A binder for this site on a polyketide cyclase from an Actinomycetes bacterium faces a mixed surface. Greasy side chains on strands and loops lie close to charged arginines and exposed backbone, so it has to cover the nonpolar patches without stranding polar groups away from water. All structures and binding effects described here were computed, and none was measured in a laboratory.

Target sequence: MAYHHAAVESRSSAPETFGYLATFSNAAEWDAGVLAGQQLDPGPVKTGSRFRLVVPFPGVRMPLTYKVIRFVPDREVLLHATNVVLRSTDRIMVTGAADGSTVSYQAEVRLRGPLQALDPTLRAGFRGVAERAAAGLGRVLSGHPPLPGSTAPPRAPVSSNGTAPRPGGAP

The starting design, a 77-residue minibinder: SRRKRLRRLLKELFDIFIELFYVLIKRGDIEGFREVLEEFLNLLFEIDPEDEESMEAGDKAIEALMRKFRRMIREAR

Structure prediction before any mutation:
């Protein structure tokens, strides 16, 4: 199993930041490990909404269908993808702040069956992918305020390996 | 159980895949090897072992791919 937690500041409000991130196909814009993203169900994101992402896998591209299993407007989305190879869980939480919002991003990947013998290799590779994803998230949230689902630049970059900087540290 | 049946079929498919893999490498057929690897992996990616309907469709897809790979082995000798 591999796990990563990032916290990132956003200059956009919690609703704007959440709307952008909860539209999980947008991960192709900020996560370098996502080659393509598409929302499969038309309409607003809700519990049961599905997203097809394409990620690199050794020698091929792996499609993953993520399903929203928990949705709390403007605050939390929990996404789950499973196939024969792996199980992936992503939790995005957004909290309002005086000059924007704070994002908590948790990602977990579990290999299935005999592929669990590759867990050490997964953990080694996952850290680099997760660090690049967190950096991409920081760039998008610190770039410009696109609408809808756009973000403003965060104040500080996120630590990809542990404790995130607190929003609004020394004002 | 359905999950146990799926695991058994995946094991059988993997064994056939390995046989075909060696045949293609021995012939130097790099493109054929890549295509076979892609077909094998893409099948694995599309089956959700936490969903009964997906597992049922997966069983049929595995059997079809095993038949295809066995034909390819026969044709390649």
């Amino acid at each position: 199993m591999a796990y990563h937690h990032a916290a990132v500041e956003s200059r956009s409000s919690a609703p704007e930041t959440f709307g952008y991130l909860a539209t999980f196909s947008n991960a192709a814009e900020w996560d370098a490990g996502v080659l393509a993203g598409q929302q499969l169900d038309p309409g607003p994101v809700k519990t049961g909404s599905r997203f097809r992402l394409v990620v690199p896998f050794p020698g091929v591209r792996m499609p993953l269908t993520y399903k929203v299993i928990r949705f709390v407007p403007d605050r939390e989305v929990l996404l789950h993808a499973t196939n024969v190879v792996l199980r992936s869980t992503d939790r995005i939480m957004v909290t309002g702040a005086a000059d924007g919002s704070t994002v908590s991003y948790q990602a977990e990947v579990r290999l299935r069956g005999p592929l669990q013998a590759l867990d050490p290799t997964l953990r080694a590779g996952f850290r680099g992918v997760a660090e690049r994803a967190a950096a991409g998230l920081g760039r998008v949230l610190s770039g410009h305020p696109p609408l809808p689902g756009s973000t403003a630049p965060p104040r500080a970059p996120v630590s990809s390996n542990g404790t995130a900087p607190r929003p609004g540290g020394a004002p | 159980s359905r999950r146990k049946r799926l695991r058994r079929l995946l094991k059988e498919l993997f064994d056939i895949f390995i046989e075909l893999f060696y045949v293609l490498i021995k012939r130097g057929d790099i493109e054929g090897f890549r295509e076979v690897l892609e077909e094998f992996l893409n099948l694995l990616f599309e089956i959700d072992p936490e969903d009964e309907e997906s597992m049922e469709a997966g069983d049929k897809a595995i059997e079809a791919l095993m038949r295809k790979f066995r034909r390819m082995i026969r044709e390649a000798r």

The binder's second helix laid L41 and F45 against a hydrophobic patch around the target's F57 and V60. Binder residues L44 and I47 formed backbone hydrogen bonds with target V84, and the loop after the helix reached toward target R87 and R112. Each variant was built on the current lead, initially this design, and compared with it. Mutations always refer to the binder.

G32A, in the second helix, was predicted to be harmless but no help, and was not kept. Alanine generally suits a helix better than glycine, but neither made steady contact with the target.

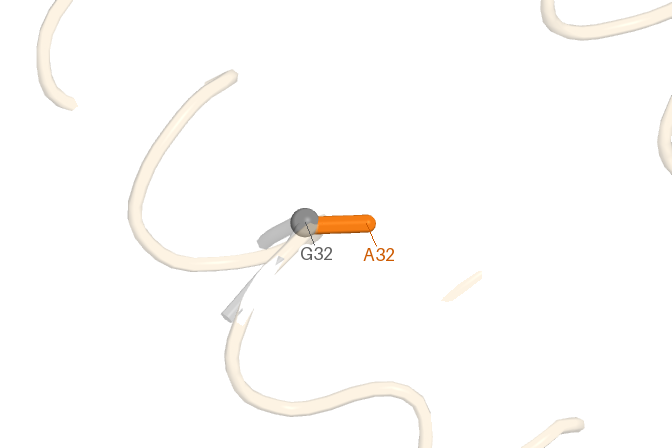
G32A, with no target residue close enough to draw; close-ups show old side chains in gray, new ones in orange and target residues in blue. Only one of the repeated predictions is pictured each time, with dashes for its possible hydrogen bonds; the text follows the consensus of the predictions, so the two can differ.

With F45N, further along that helix, the modelled interface deteriorated sharply. The phenylalanine had nestled among target F57, V60, M62, P63 and V85, and a small polar amide probably could not cover that greasy surface. The variant had no reliable docked position.

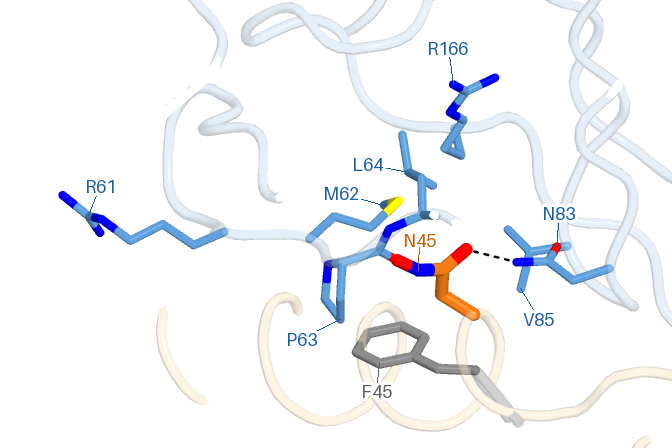
F45N beside target M62, P63 and V85.

L10M, in the first helix, was expected to give a weaker binder. Both side chains touched target V84, so the contacts alone do not explain the difference. Branched leucine may simply have fitted better than flexible methionine.

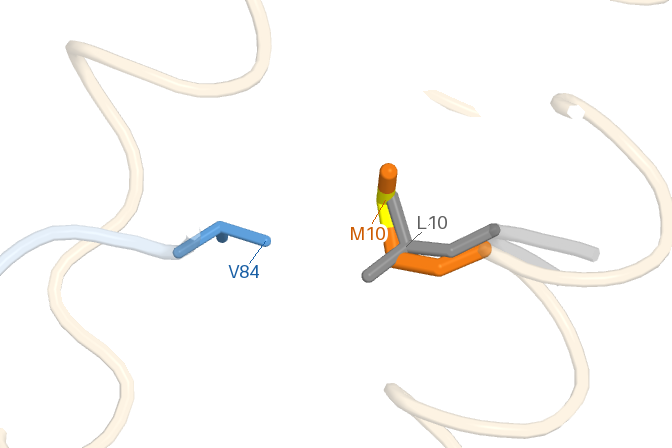
L10M beside target V84.

The loop mutation P49R was predicted to be very harmful. Proline had rested against target N83, V84 and R112, whereas the variant could not be placed with confidence. Arginine may have loosened the loop while bringing positive charge too near the target's R112.

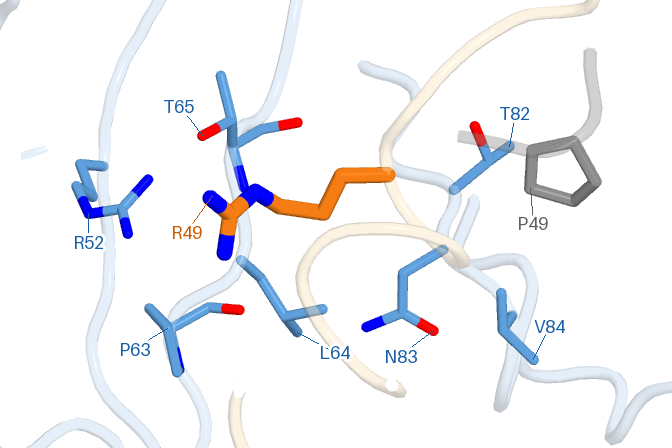
P49R, overlaid on the lead's pose, near target T82, N83 and V84.

Combining F45N with E50D made the modelled interaction much weaker, leaving the pose uncertain. In the loop, E50 had formed salt bridges with target R87 and R112, and aspartate offers the same charge with less reach. F45N alone had already been very damaging, so this says little about E50D.

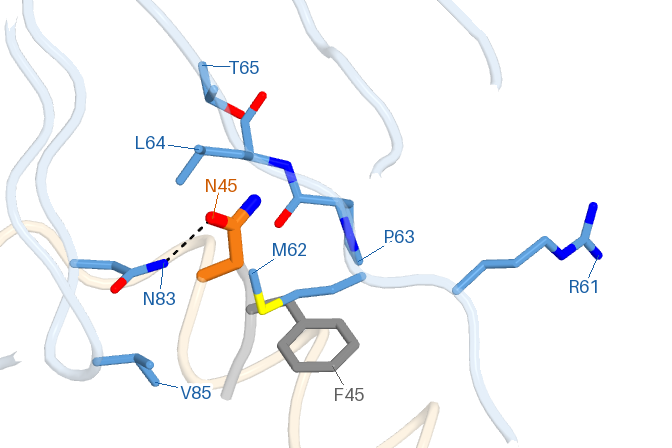
F45N, from the double variant, near target M62, P63 and V85.

The E46W variant was predicted to bind far more weakly. At the end of the second helix, glutamate had formed a salt bridge with target R52. No dependable pose emerged with tryptophan, perhaps because it removed that charge pairing and added considerable bulk.

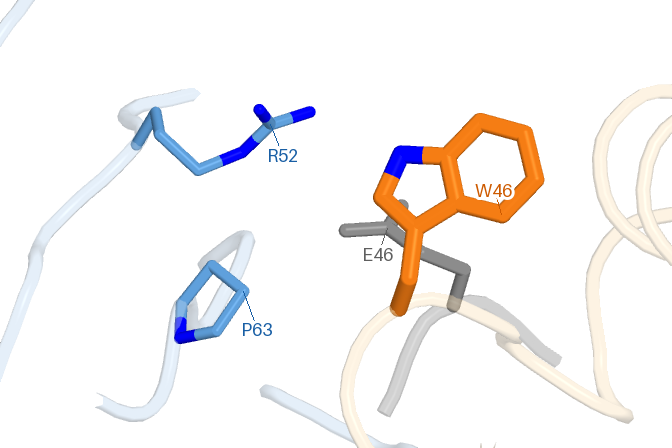
E46W with target R52 and P63.

F45R was expected to produce a much weaker binder, and its placement was unresolved. Arginine is long enough to reach the hydrophobic patch, but burying its charge against the target's valines and methionine would probably be costly.

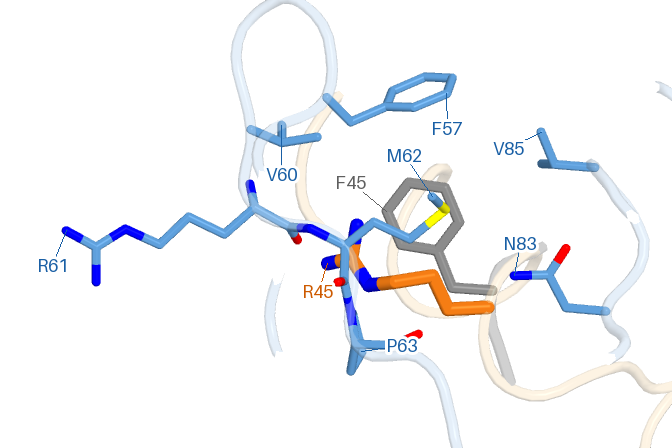
F45R, overlaid on the lead's pose, among target F57, V60, M62, P63 and V85.

When L41M and P49L were introduced together, the modelled interface deteriorated badly and no trustworthy pose remained. L41 had touched target F57 and V60, while P49 had sat by target V84. Both replacements were nonpolar, so shape or the loss of proline's rigidity may have mattered, though neither mutation was isolated.

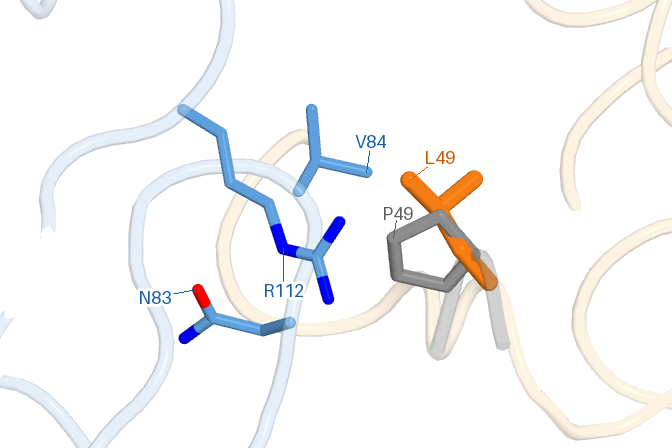
P49L beside target N83, V84 and R112.

L10E with N42V was predicted to be severely harmful. The first put a charge where leucine had met target V84. The second replaced a residue that only grazed target R61 with valine, which helices tend to disfavor. Either could have contributed to the uncertain docking.

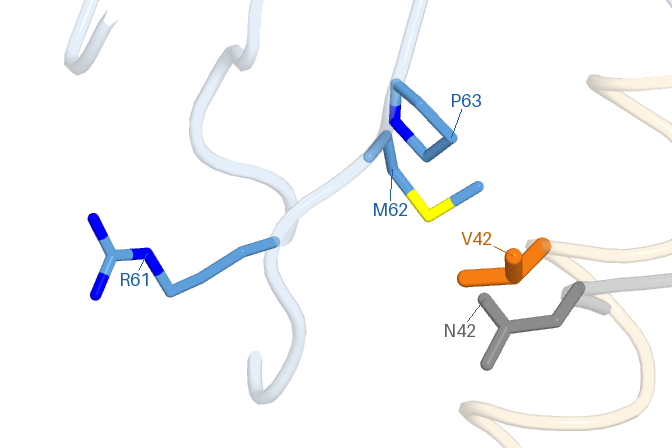
N42V near target R61, M62 and P63.

Changing two loop residues, D48E and E50N, made the modelled interaction far weaker, with no settled pose. D48 had hydrogen-bonded to target T82, and E50 had paired with target R87 and R112. Lengthening one acid and neutralizing the other may have upset this polar network.

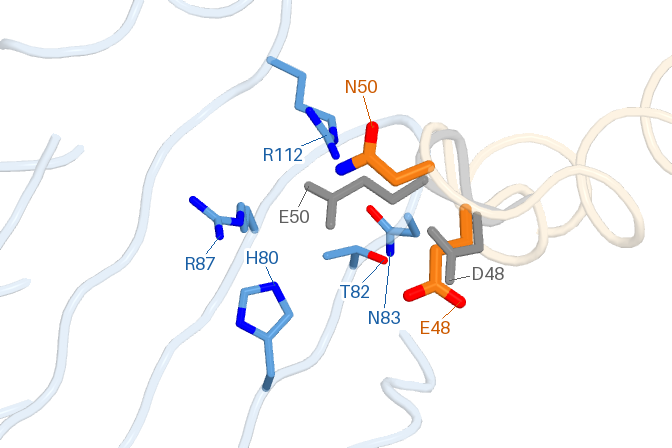
D48E and E50N, overlaid on the lead's pose, near target T82, R87 and R112.

A variant carrying E38D and E50V was predicted to bind much more weakly and could not be docked convincingly. The shorter aspartate might have missed target V60, which E38 had touched from the second helix, and valine could not reproduce E50's salt bridges. Their separate effects remained unknown.

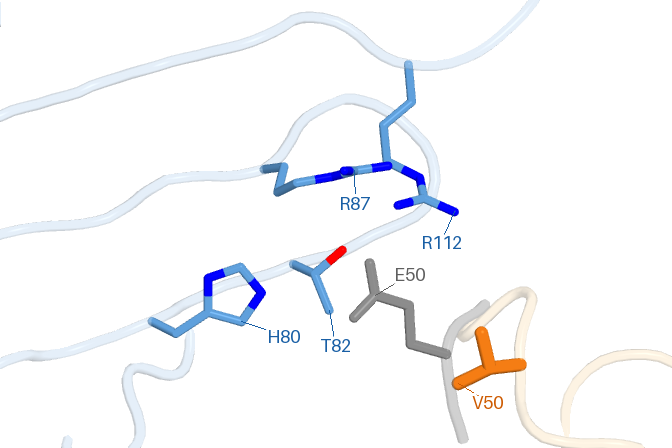
E50V near target H80, T82, R87 and R112.

L41F plus L44T, both in the second helix, was expected to be a far weaker binder, again without a reliable pose. Phenylalanine may have crowded target F57 and V60. Threonine, meanwhile, offered less nonpolar surface where L44 had leaned on target V84 and V85.

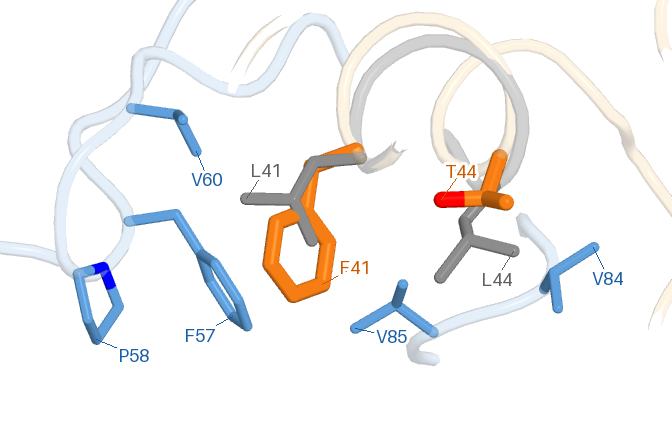
L41F and L44T with target F57, V60, V84 and V85.

F45Y was predicted to be highly harmful, and the pose became uncertain. Tyrosine adds only a hydroxyl to the ring that had met target F57, M62 and their neighbors. Together with the asparagine and arginine results, this suggested a spot with little tolerance for polar groups.

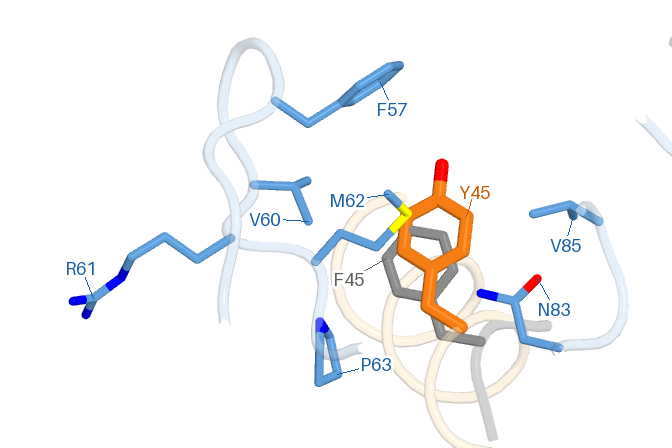
F45Y among target F57, V60, M62, P63 and V85.

With L37Y, the modelled interface improved. This leucine in the second helix had made no steady target contact, but tyrosine lay against target P58, G59 and V60 and hydrogen-bonded to the backbone of P58. Its longer reach apparently extended the interface, with a partner waiting for the hydroxyl. This variant became the current lead.

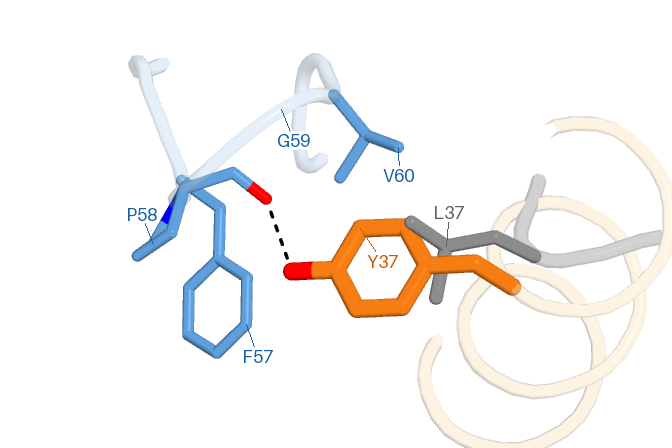
L37Y beside target F57, P58, G59 and V60.

Adding the loop mutation I47F to that lead made the modelled interaction much weaker. Isoleucine had rested on target V84 and hydrogen-bonded to it backbone to backbone, whereas phenylalanine only brushed target N83 and V84. Binder L44 lost its backbone bond to V84 too, suggesting that the larger ring had displaced the local backbone.

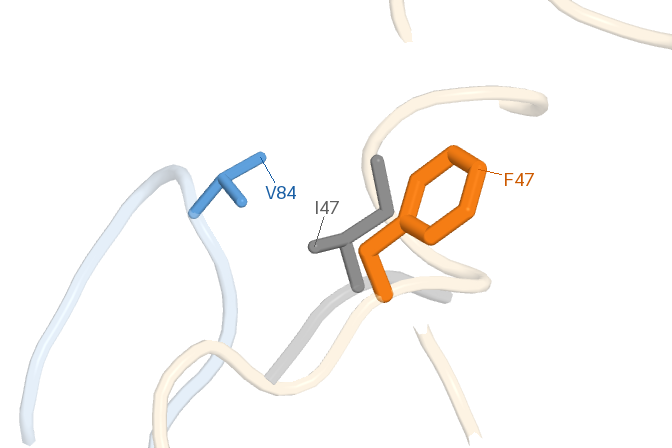
I47F beside target V84.

The L44Y variant was predicted to bind far more weakly, with no credible pose. Leucine had fitted against target V84 and V85 while its backbone bonded to V84. Tyrosine was probably the wrong shape for such close quarters.

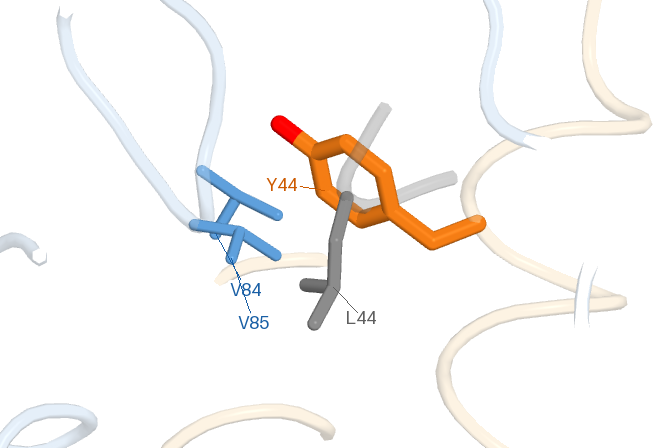
L44Y with target V84 and V85.

L41M together with D48N was expected to give a stronger binder. Methionine kept leucine's contact with target F57. In the current lead, D48 only skimmed target T82 and N83, and asparagine merely skimmed T82, while binder E50 lost its salt bridge to target R87. These contacts do not explain the gain, and neither mutation can be credited alone. Both were carried forward, and methionine's acceptance here cast suspicion on P49L in the earlier pairing.

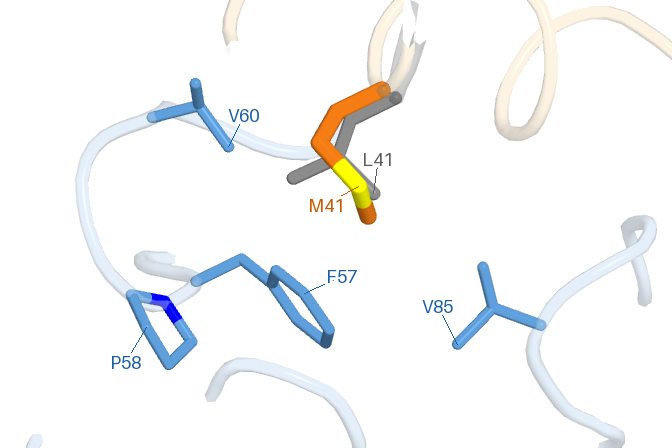
L41M near target F57, P58, V60 and V85.

F14R and D15R, in the first helix, were predicted to be about neutral together and were not kept. Neither original residue had steadily contacted the target. R14 reached target P114 and R15 found no lasting partner, so a new contact brought no evident benefit.

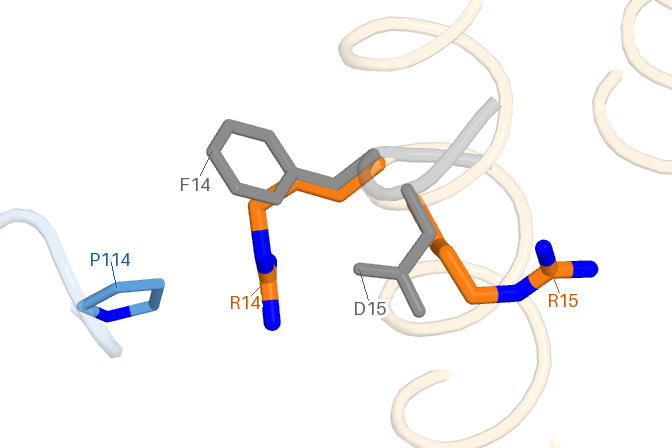
F14R and D15R with target P114.

The best design overall carried L37Y, L41M and D48N. It had a confidently modelled interface and was predicted to bind far more tightly than the starting design.

Final sequence: SRRKRLRRLLKELFDIFIELFYVLIKRGDIEGFREVYEEFMNLLFEINPEDEESMEAGDKAIEALMRKFRRMIREAR

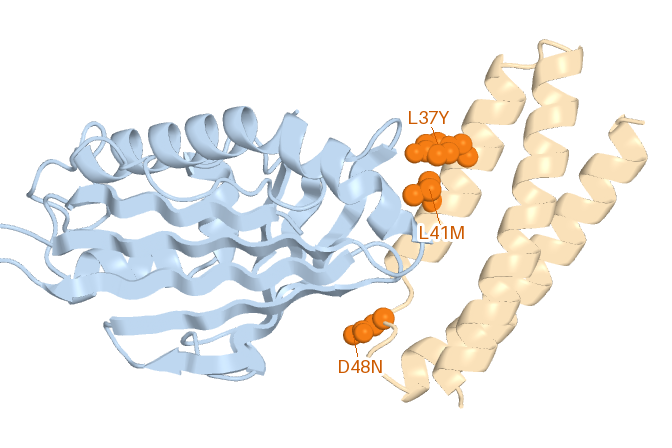
The final complex, with the target in pale blue, the binder in pale orange and side chains that differ from the start as orange spheres.

For this target, the predictions favor a closely fitted hydrophobic core. Binder position 45 wants phenylalanine against target F57, V60, M62, P63 and V85, with methionine or leucine beside it at 41. Tyrosine at 37 extends that surface and bonds to the backbone of target P58. Around target V84, the models favor leucine at binder positions 10 and 44, isoleucine at 47 and proline at 49, with the backbone hydrogen bonds from 44 and 47 intact.

At the polar edge, binder E50 ended up paired with target R112 and hydrogen-bonded to target H80, with asparagine accepted at binder position 48. Keeping E50 looks prudent, although it was never changed alone. The predictions argue against polar or charged groups at 45, aromatic rings at 44 or 47, tryptophan at 46 and giving up the proline at 49.